Q: The target is a bacterial DUF4157 domain-containing protein, with this sequence: MAQDSPFLASEAIERVGISLDAVRSALPSVEPESVLIRQAGLVMRRTWAPGILAVTTPWGVFAHPRVMWWFHSGTNGPELAELVVHELVHIEQLSSVGLVRHAAAYLGDYIGARRAGKSHREAYLGLAAEVEARTVARRISAGV

The starting minibinder has this sequence: MKKSLREEIKEILKEFLKAVKNGEDPSEQVDKFISLLKEGDDVKEVIDLAAKMFEEMIDNGKSLSASEKLKVQFSAMQLANQVINKLAEEDE

A: All structures and changes in binding discussed here are a computational model's predictions, not measurements.

Q: What does K62P do to the starting binder?

A: It is predicted to be neutral. Binder residue 62 lies in a loop and makes no lasting contact with the target as either lysine or proline. The loop apparently accepts proline's restricted backbone, but the interface gains nothing. The starting design remains the incumbent, the best design so far.

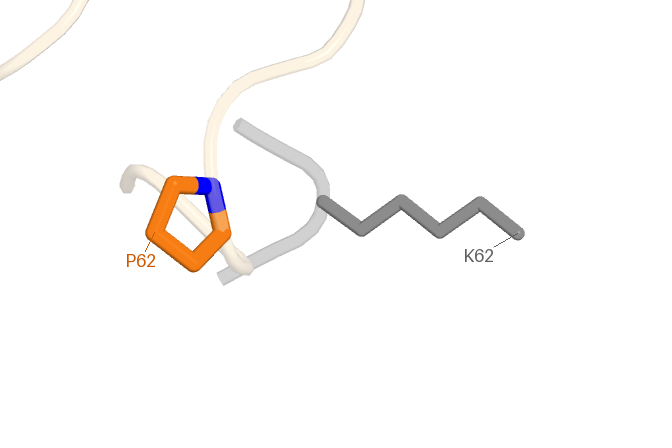
K62P is shown with the old binder laid onto the new pose and no target residue near enough to draw, in close-up colours of gray for the old side chain, orange for the new and blue for target residues. Only one of the repeated predictions is pictured each time, with dashes for its possible hydrogen bonds; the discussion ignores those that don't recur across predictions.

Q: What about E45A together with N85K?

A: Predicted affinity rises. Binder position 45, in helix 3, stays clear of the target before and after. In helix 4, Asn85 only grazes the target's Thr47 and Ala49, whereas the longer Lys85 rests against Thr47. The binder's Lys71 also picks up the target's Trp59. Lysine's reach is a plausible explanation, but the edits come together, so neither can take the credit. Both enter the incumbent.

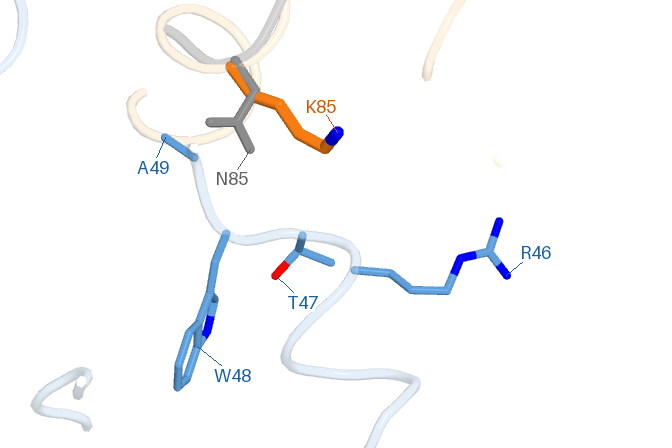
N85K is shown with the target's Arg46, Thr47, Trp48 and Ala49.

Q: How does the pair K85T and D91G fare?

A: The predicted effect is strongly negative. The short Thr85 only skims the target's Thr47, Trp48 and Ala49. Further along helix 4, Asp91 forms a salt bridge with the target's Arg114 and a hydrogen bond to the backbone of its His120, and glycine keeps neither. The binder's Lys71, Met77 and Ala80 also lose contact with the target's Trp59, Tyr106 and Leu107, respectively. The whole helix may be seated less well, though the blame cannot be divided between the edits. Both are dropped.

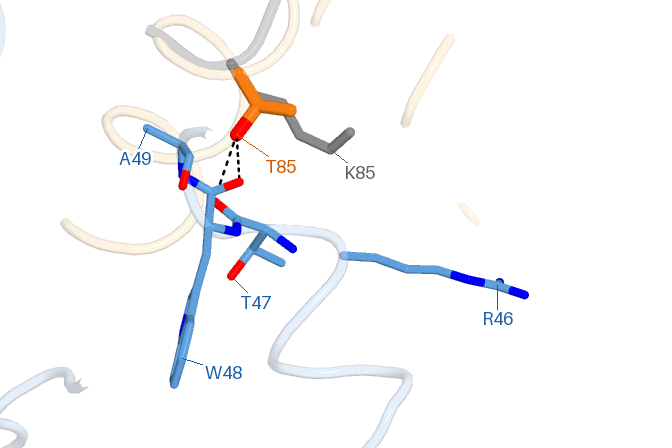
K85T is shown with the target's Arg46, Thr47, Trp48 and Ala49.

Q: What happens with F74Y?

A: It is predicted to be beneficial and joins the incumbent. In binder helix 4, both phenylalanine and tyrosine lie against the target's loop residues Thr57, Pro58 and Trp59, and against its Leu99. Tyrosine keeps the aromatic ring and adds a hydroxyl, which may suit a partly exposed loop edge. The contacts are unchanged, however, so they do not explain the gain.

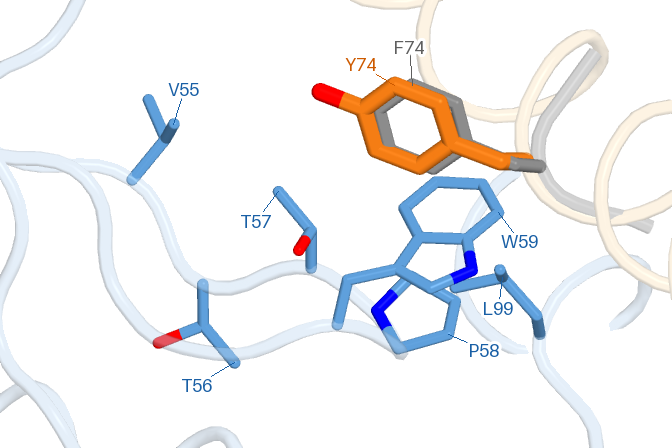
F74Y is shown with the target's Val55, Thr56, Thr57, Pro58, Trp59 and Leu99.

Q: And Q73W, next door in helix 4?

A: Predicted affinity falls sharply. Tryptophan meets the same target residues as glutamine, Leu99 and Val100, while the binder's Tyr74 loses Leu99. A new hydrogen bond from the binder's Lys85 to the backbone of the target's Arg46 does not compensate. The bulky ring may disturb how its neighbours fit, even against a hydrophobic surface. Gln73 stays.

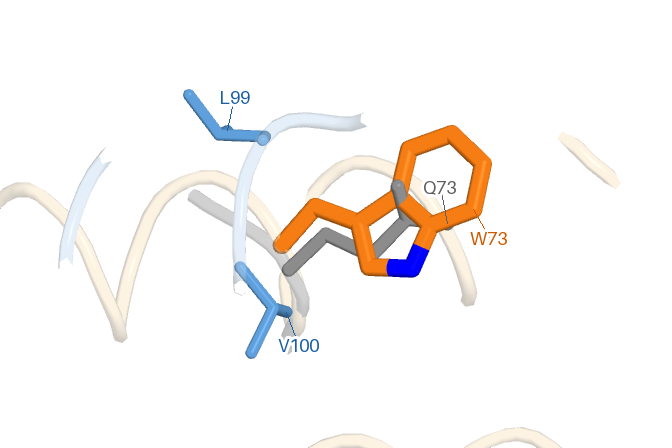
Q73W is shown with the target's Leu99 and Val100.

Q: What does M77Q do?

A: This edit is computed to be favorable. Met77, in binder helix 4, nestles against the target's Leu99, Ala103 and Tyr106. Glutamine keeps only Leu99 of these, but forms a hydrogen bond to the backbone of Thr56, in a target strand. The binder's Tyr74 also gives up Leu99. Glutamine is about as long as methionine, and its amide probably satisfies a backbone polar group well enough to outweigh the lost hydrophobic contact. The incumbent now carries Gln77.

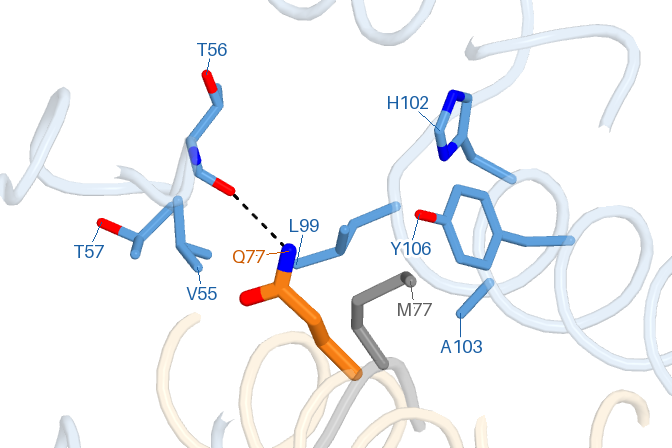
M77Q is shown with the target's Val55, Thr56, Thr57, Leu99, His102, Ala103 and Tyr106.

Q: With that in place, how does Q73K do?

A: It is predicted to be deleterious. The binder's Gln73 now touches the target's Leu99, and lysine extends to Val100 as well. But the binder's Gln77 trades its Thr56 hydrogen bond and Leu99 contact for a contact with the target's Ala103. The salt bridge from binder Asp48 to target Arg101 also disappears. Like tryptophan, a side chain longer than glutamine seems to unsettle the neighbours, so the edit is left behind.

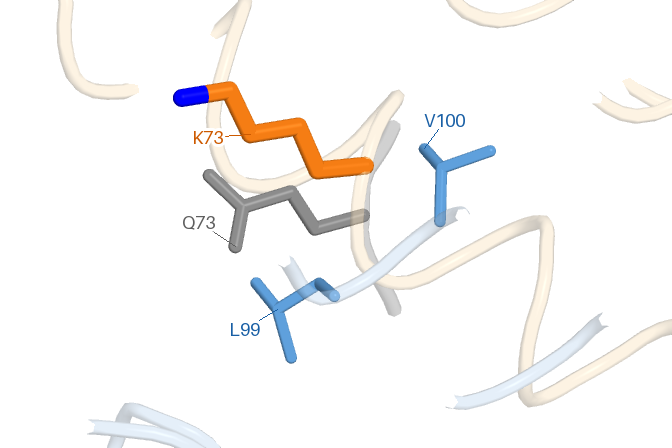
Q73K is shown with the target's Leu99 and Val100.

Q: What comes of V43Y, in helix 3?

A: Predicted affinity is essentially unchanged. The binder's Val43 sits against the target's Ile111 and Arg115, and tyrosine spreads further, onto Gly108 and Gly112. Those glycines presumably leave room for the ring, but covering more surface brings no computed benefit. The incumbent keeps valine.

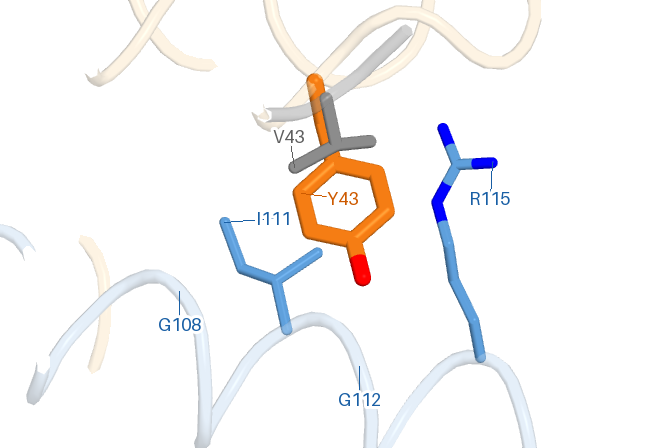
V43Y is shown with the target's Gly108, Ile111, Gly112 and Arg115.

Q: And a smaller side chain there, V43A?

A: The predicted effect is again neutral. Alanine only brushes the target's Ile111 and Arg115, so valine's contact with them seems to contribute little. The incumbent stands.

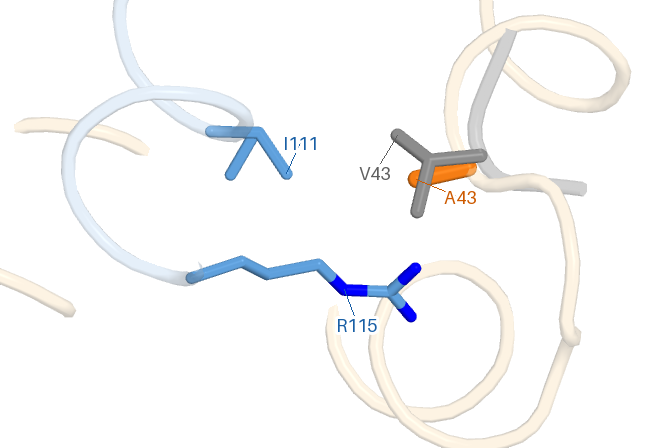
V43A is shown with the target's Ile111 and Arg115.

Q: What about A88D, in helix 4?

A: It is computed to be strongly unfavorable. Aspartate touches the target's His120, just as alanine does. Further away, the binder's Gln77 shifts from the target's Thr56 and Leu99 to Ala103, and the salt bridge from binder Asp48 to target Arg101 breaks. A larger, charged group may fit poorly here and nudge the binder out of position. Ala88 is retained.

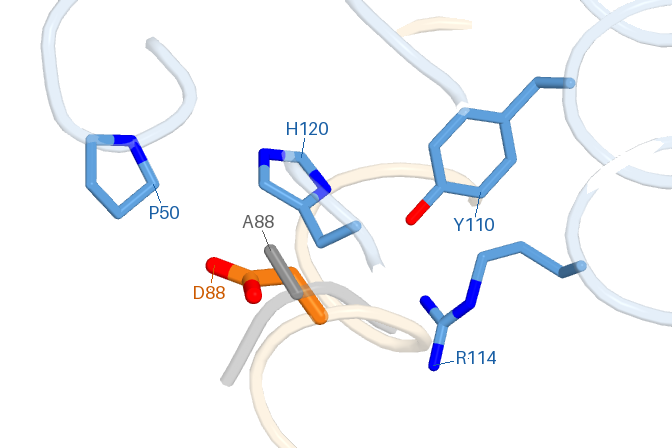
A88D is shown with the target's Pro50, Tyr110, Arg114 and His120.

Q: What if G40S is combined with Q73K?

A: Predicted affinity falls. Binder loop residue 40 hydrogen bonds to the target's Arg115 through its backbone, and serine preserves that bond. Lys73 again adds the target's Val100, while the binder's Gln77 leaves Thr56 and Leu99, touching the target's Ala103 and hydrogen bonding to its His102 instead. The binder's Glu55 also stops resting against the target's Arg101. Q73K is unfavorable alone, so it could account for the decline, and serine evidently does not rescue it. Neither edit is kept.

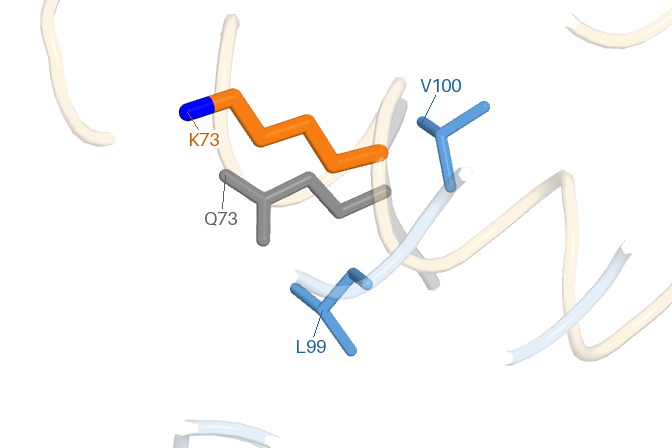
Q73K is shown with the target's Leu99 and Val100.

Q: How does A88H turn out?

A: The model predicts a large drop in affinity. Histidine keeps alanine's contact with the target's His120 and adds Pro50. However, the backbone of the binder's Leu87 loses its hydrogen bond to the target's Arg114, and the binder's Asp91 loses its bond to the His120 backbone. With aspartate and histidine both costly, limited space is the likeliest shared cause. Alanine remains.

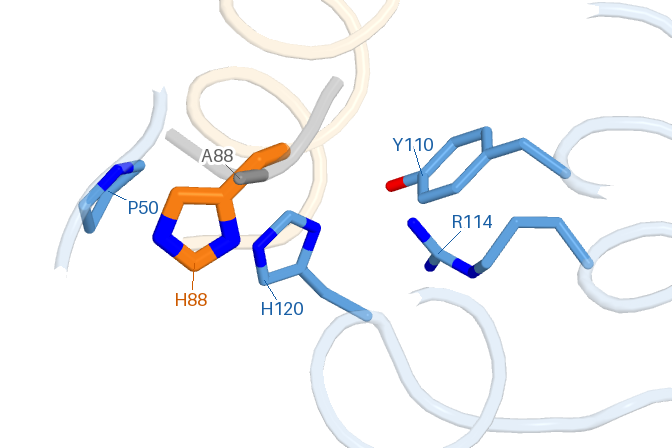
A88H is shown with the target's Pro50, Tyr110, Arg114 and His120.

Q: What do V43I and K52E do together?

A: The pair, both in binder helix 3, is predicted to be neutral. Isoleucine meets the target's Ile111 and Arg115 as valine does. Residue 52 is only at the fringe of the target's Arg101, as either lysine or glutamate, probably too loosely placed for the charge reversal to pay. The incumbent is unchanged.

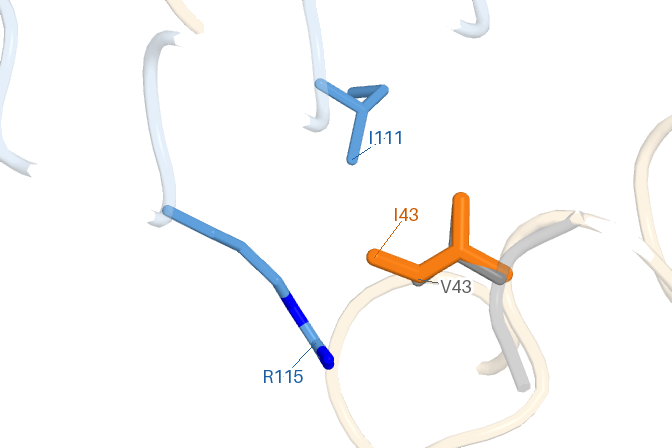
V43I is shown with the target's Ile111 and Arg115.

Q: What is the effect of I84L?

A: Predicted affinity holds about level. Ile84, in binder helix 4, lies on a hydrophobic patch formed by the target's Tyr106, Leu107 and Tyr110. Leucine keeps the tyrosines but lets go of Leu107, as does the binder's Ala80. A similarly sized hydrophobic group seems to serve about as well, and the incumbent keeps isoleucine.

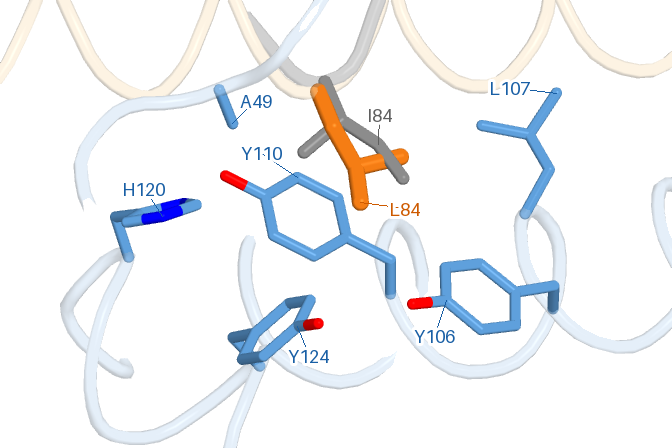
I84L is shown with the target's Ala49, Tyr106, Leu107, Tyr110, His120 and Tyr124.

Q: What happens with K85E?

A: This edit is predicted to be strongly deleterious. In the incumbent, the binder's Lys85 runs along the target's Arg46, Thr47, Trp48 and Ala49. Glutamate loses Arg46 and makes only glancing contact with the rest, and the distant salt bridge from binder Asp48 to target Arg101 is lost too. Asparagine and threonine also engage this stretch poorly, which suggests that lysine's length matters, perhaps along with its charge. Lys85 stays.

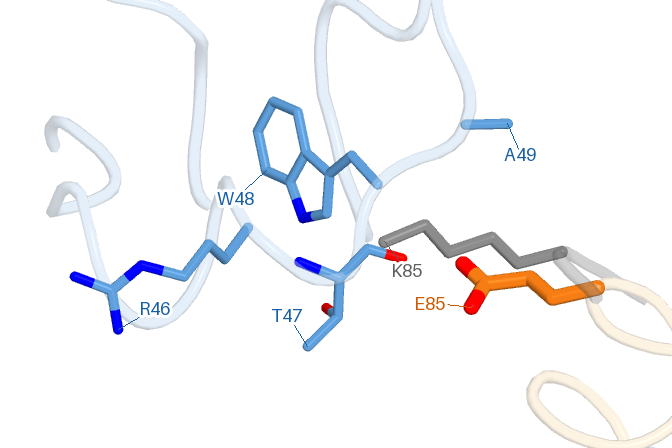
K85E is shown with the target's Arg46, Thr47, Trp48 and Ala49.

Q: And L70M?

A: It is computed to make no real difference. Leucine and methionine, in binder helix 4, both lean on the target's Pro58 and Trp59, so either hydrophobic side chain appears adequate. The incumbent keeps Leu70.

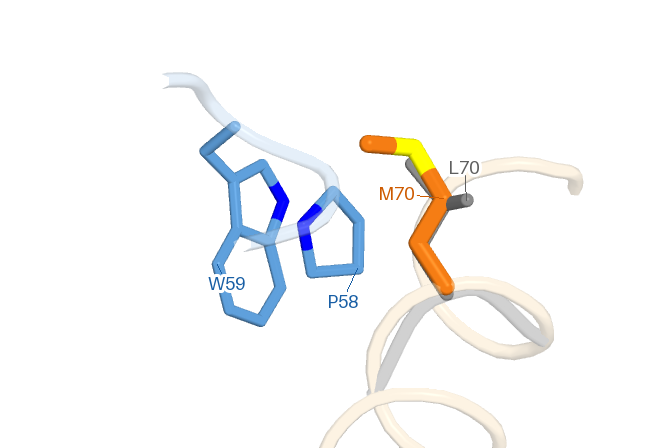
L70M is shown with the target's Pro58 and Trp59.

Q: Which design is best overall?

A: It is the incumbent carrying E45A, F74Y, M77Q and N85K. Its predicted binding is far better than that of the start, and its interface is modelled with confidence. Its sequence is: MKKSLREEIKEILKEFLKAVKNGEDPSEQVDKFISLLKEGDDVKAVIDLAAKMFEEMIDNGKSLSASEKLKVQYSAQQLANQVIKKLAEEDE

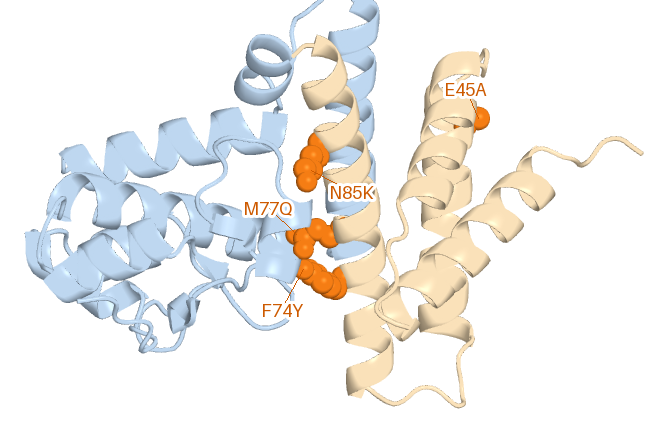
The final complex is shown with the target in pale blue, the binder in pale orange and the side chains that differ from the start as orange spheres.

Q: What does this target want from a binder?

A: The predictions favor an interface carried mainly by binder helix 4. They prefer tyrosine at 74 against the target's Thr57 to Trp59 loop, glutamine at 77 bonding to its Thr56 backbone, and a long lysine at 85 along its Arg46 to Ala49 stretch. Binder positions 70 and 84 accept similar hydrophobic side chains, facing the target's Trp59 and its Tyr106 and Tyr110, respectively.

The best model also sets the binder's Ile47, Ala80 and Val83 against the target's Leu107, and Phe54 and Ala76 against its Val100. The target's arginines take polar partners: binder Asp48 and Glu55 for Arg101, Asp91 for Arg114, and the backbone of Leu37 and Gly40 for Arg115. None of these binder residues is edited alone, so their individual worth is uncertain.

Binder position 43 tolerates small and large side chains, and loop position 62 tolerates proline. The predictions argue against replacing Gln73 with tryptophan or lysine, enlarging Ala88, placing glutamate at 85, or combining Thr85 with Gly91. Above all, they disfavor extra contact that comes at the cost of the hydrogen bonds at binder positions 77, 87 and 91.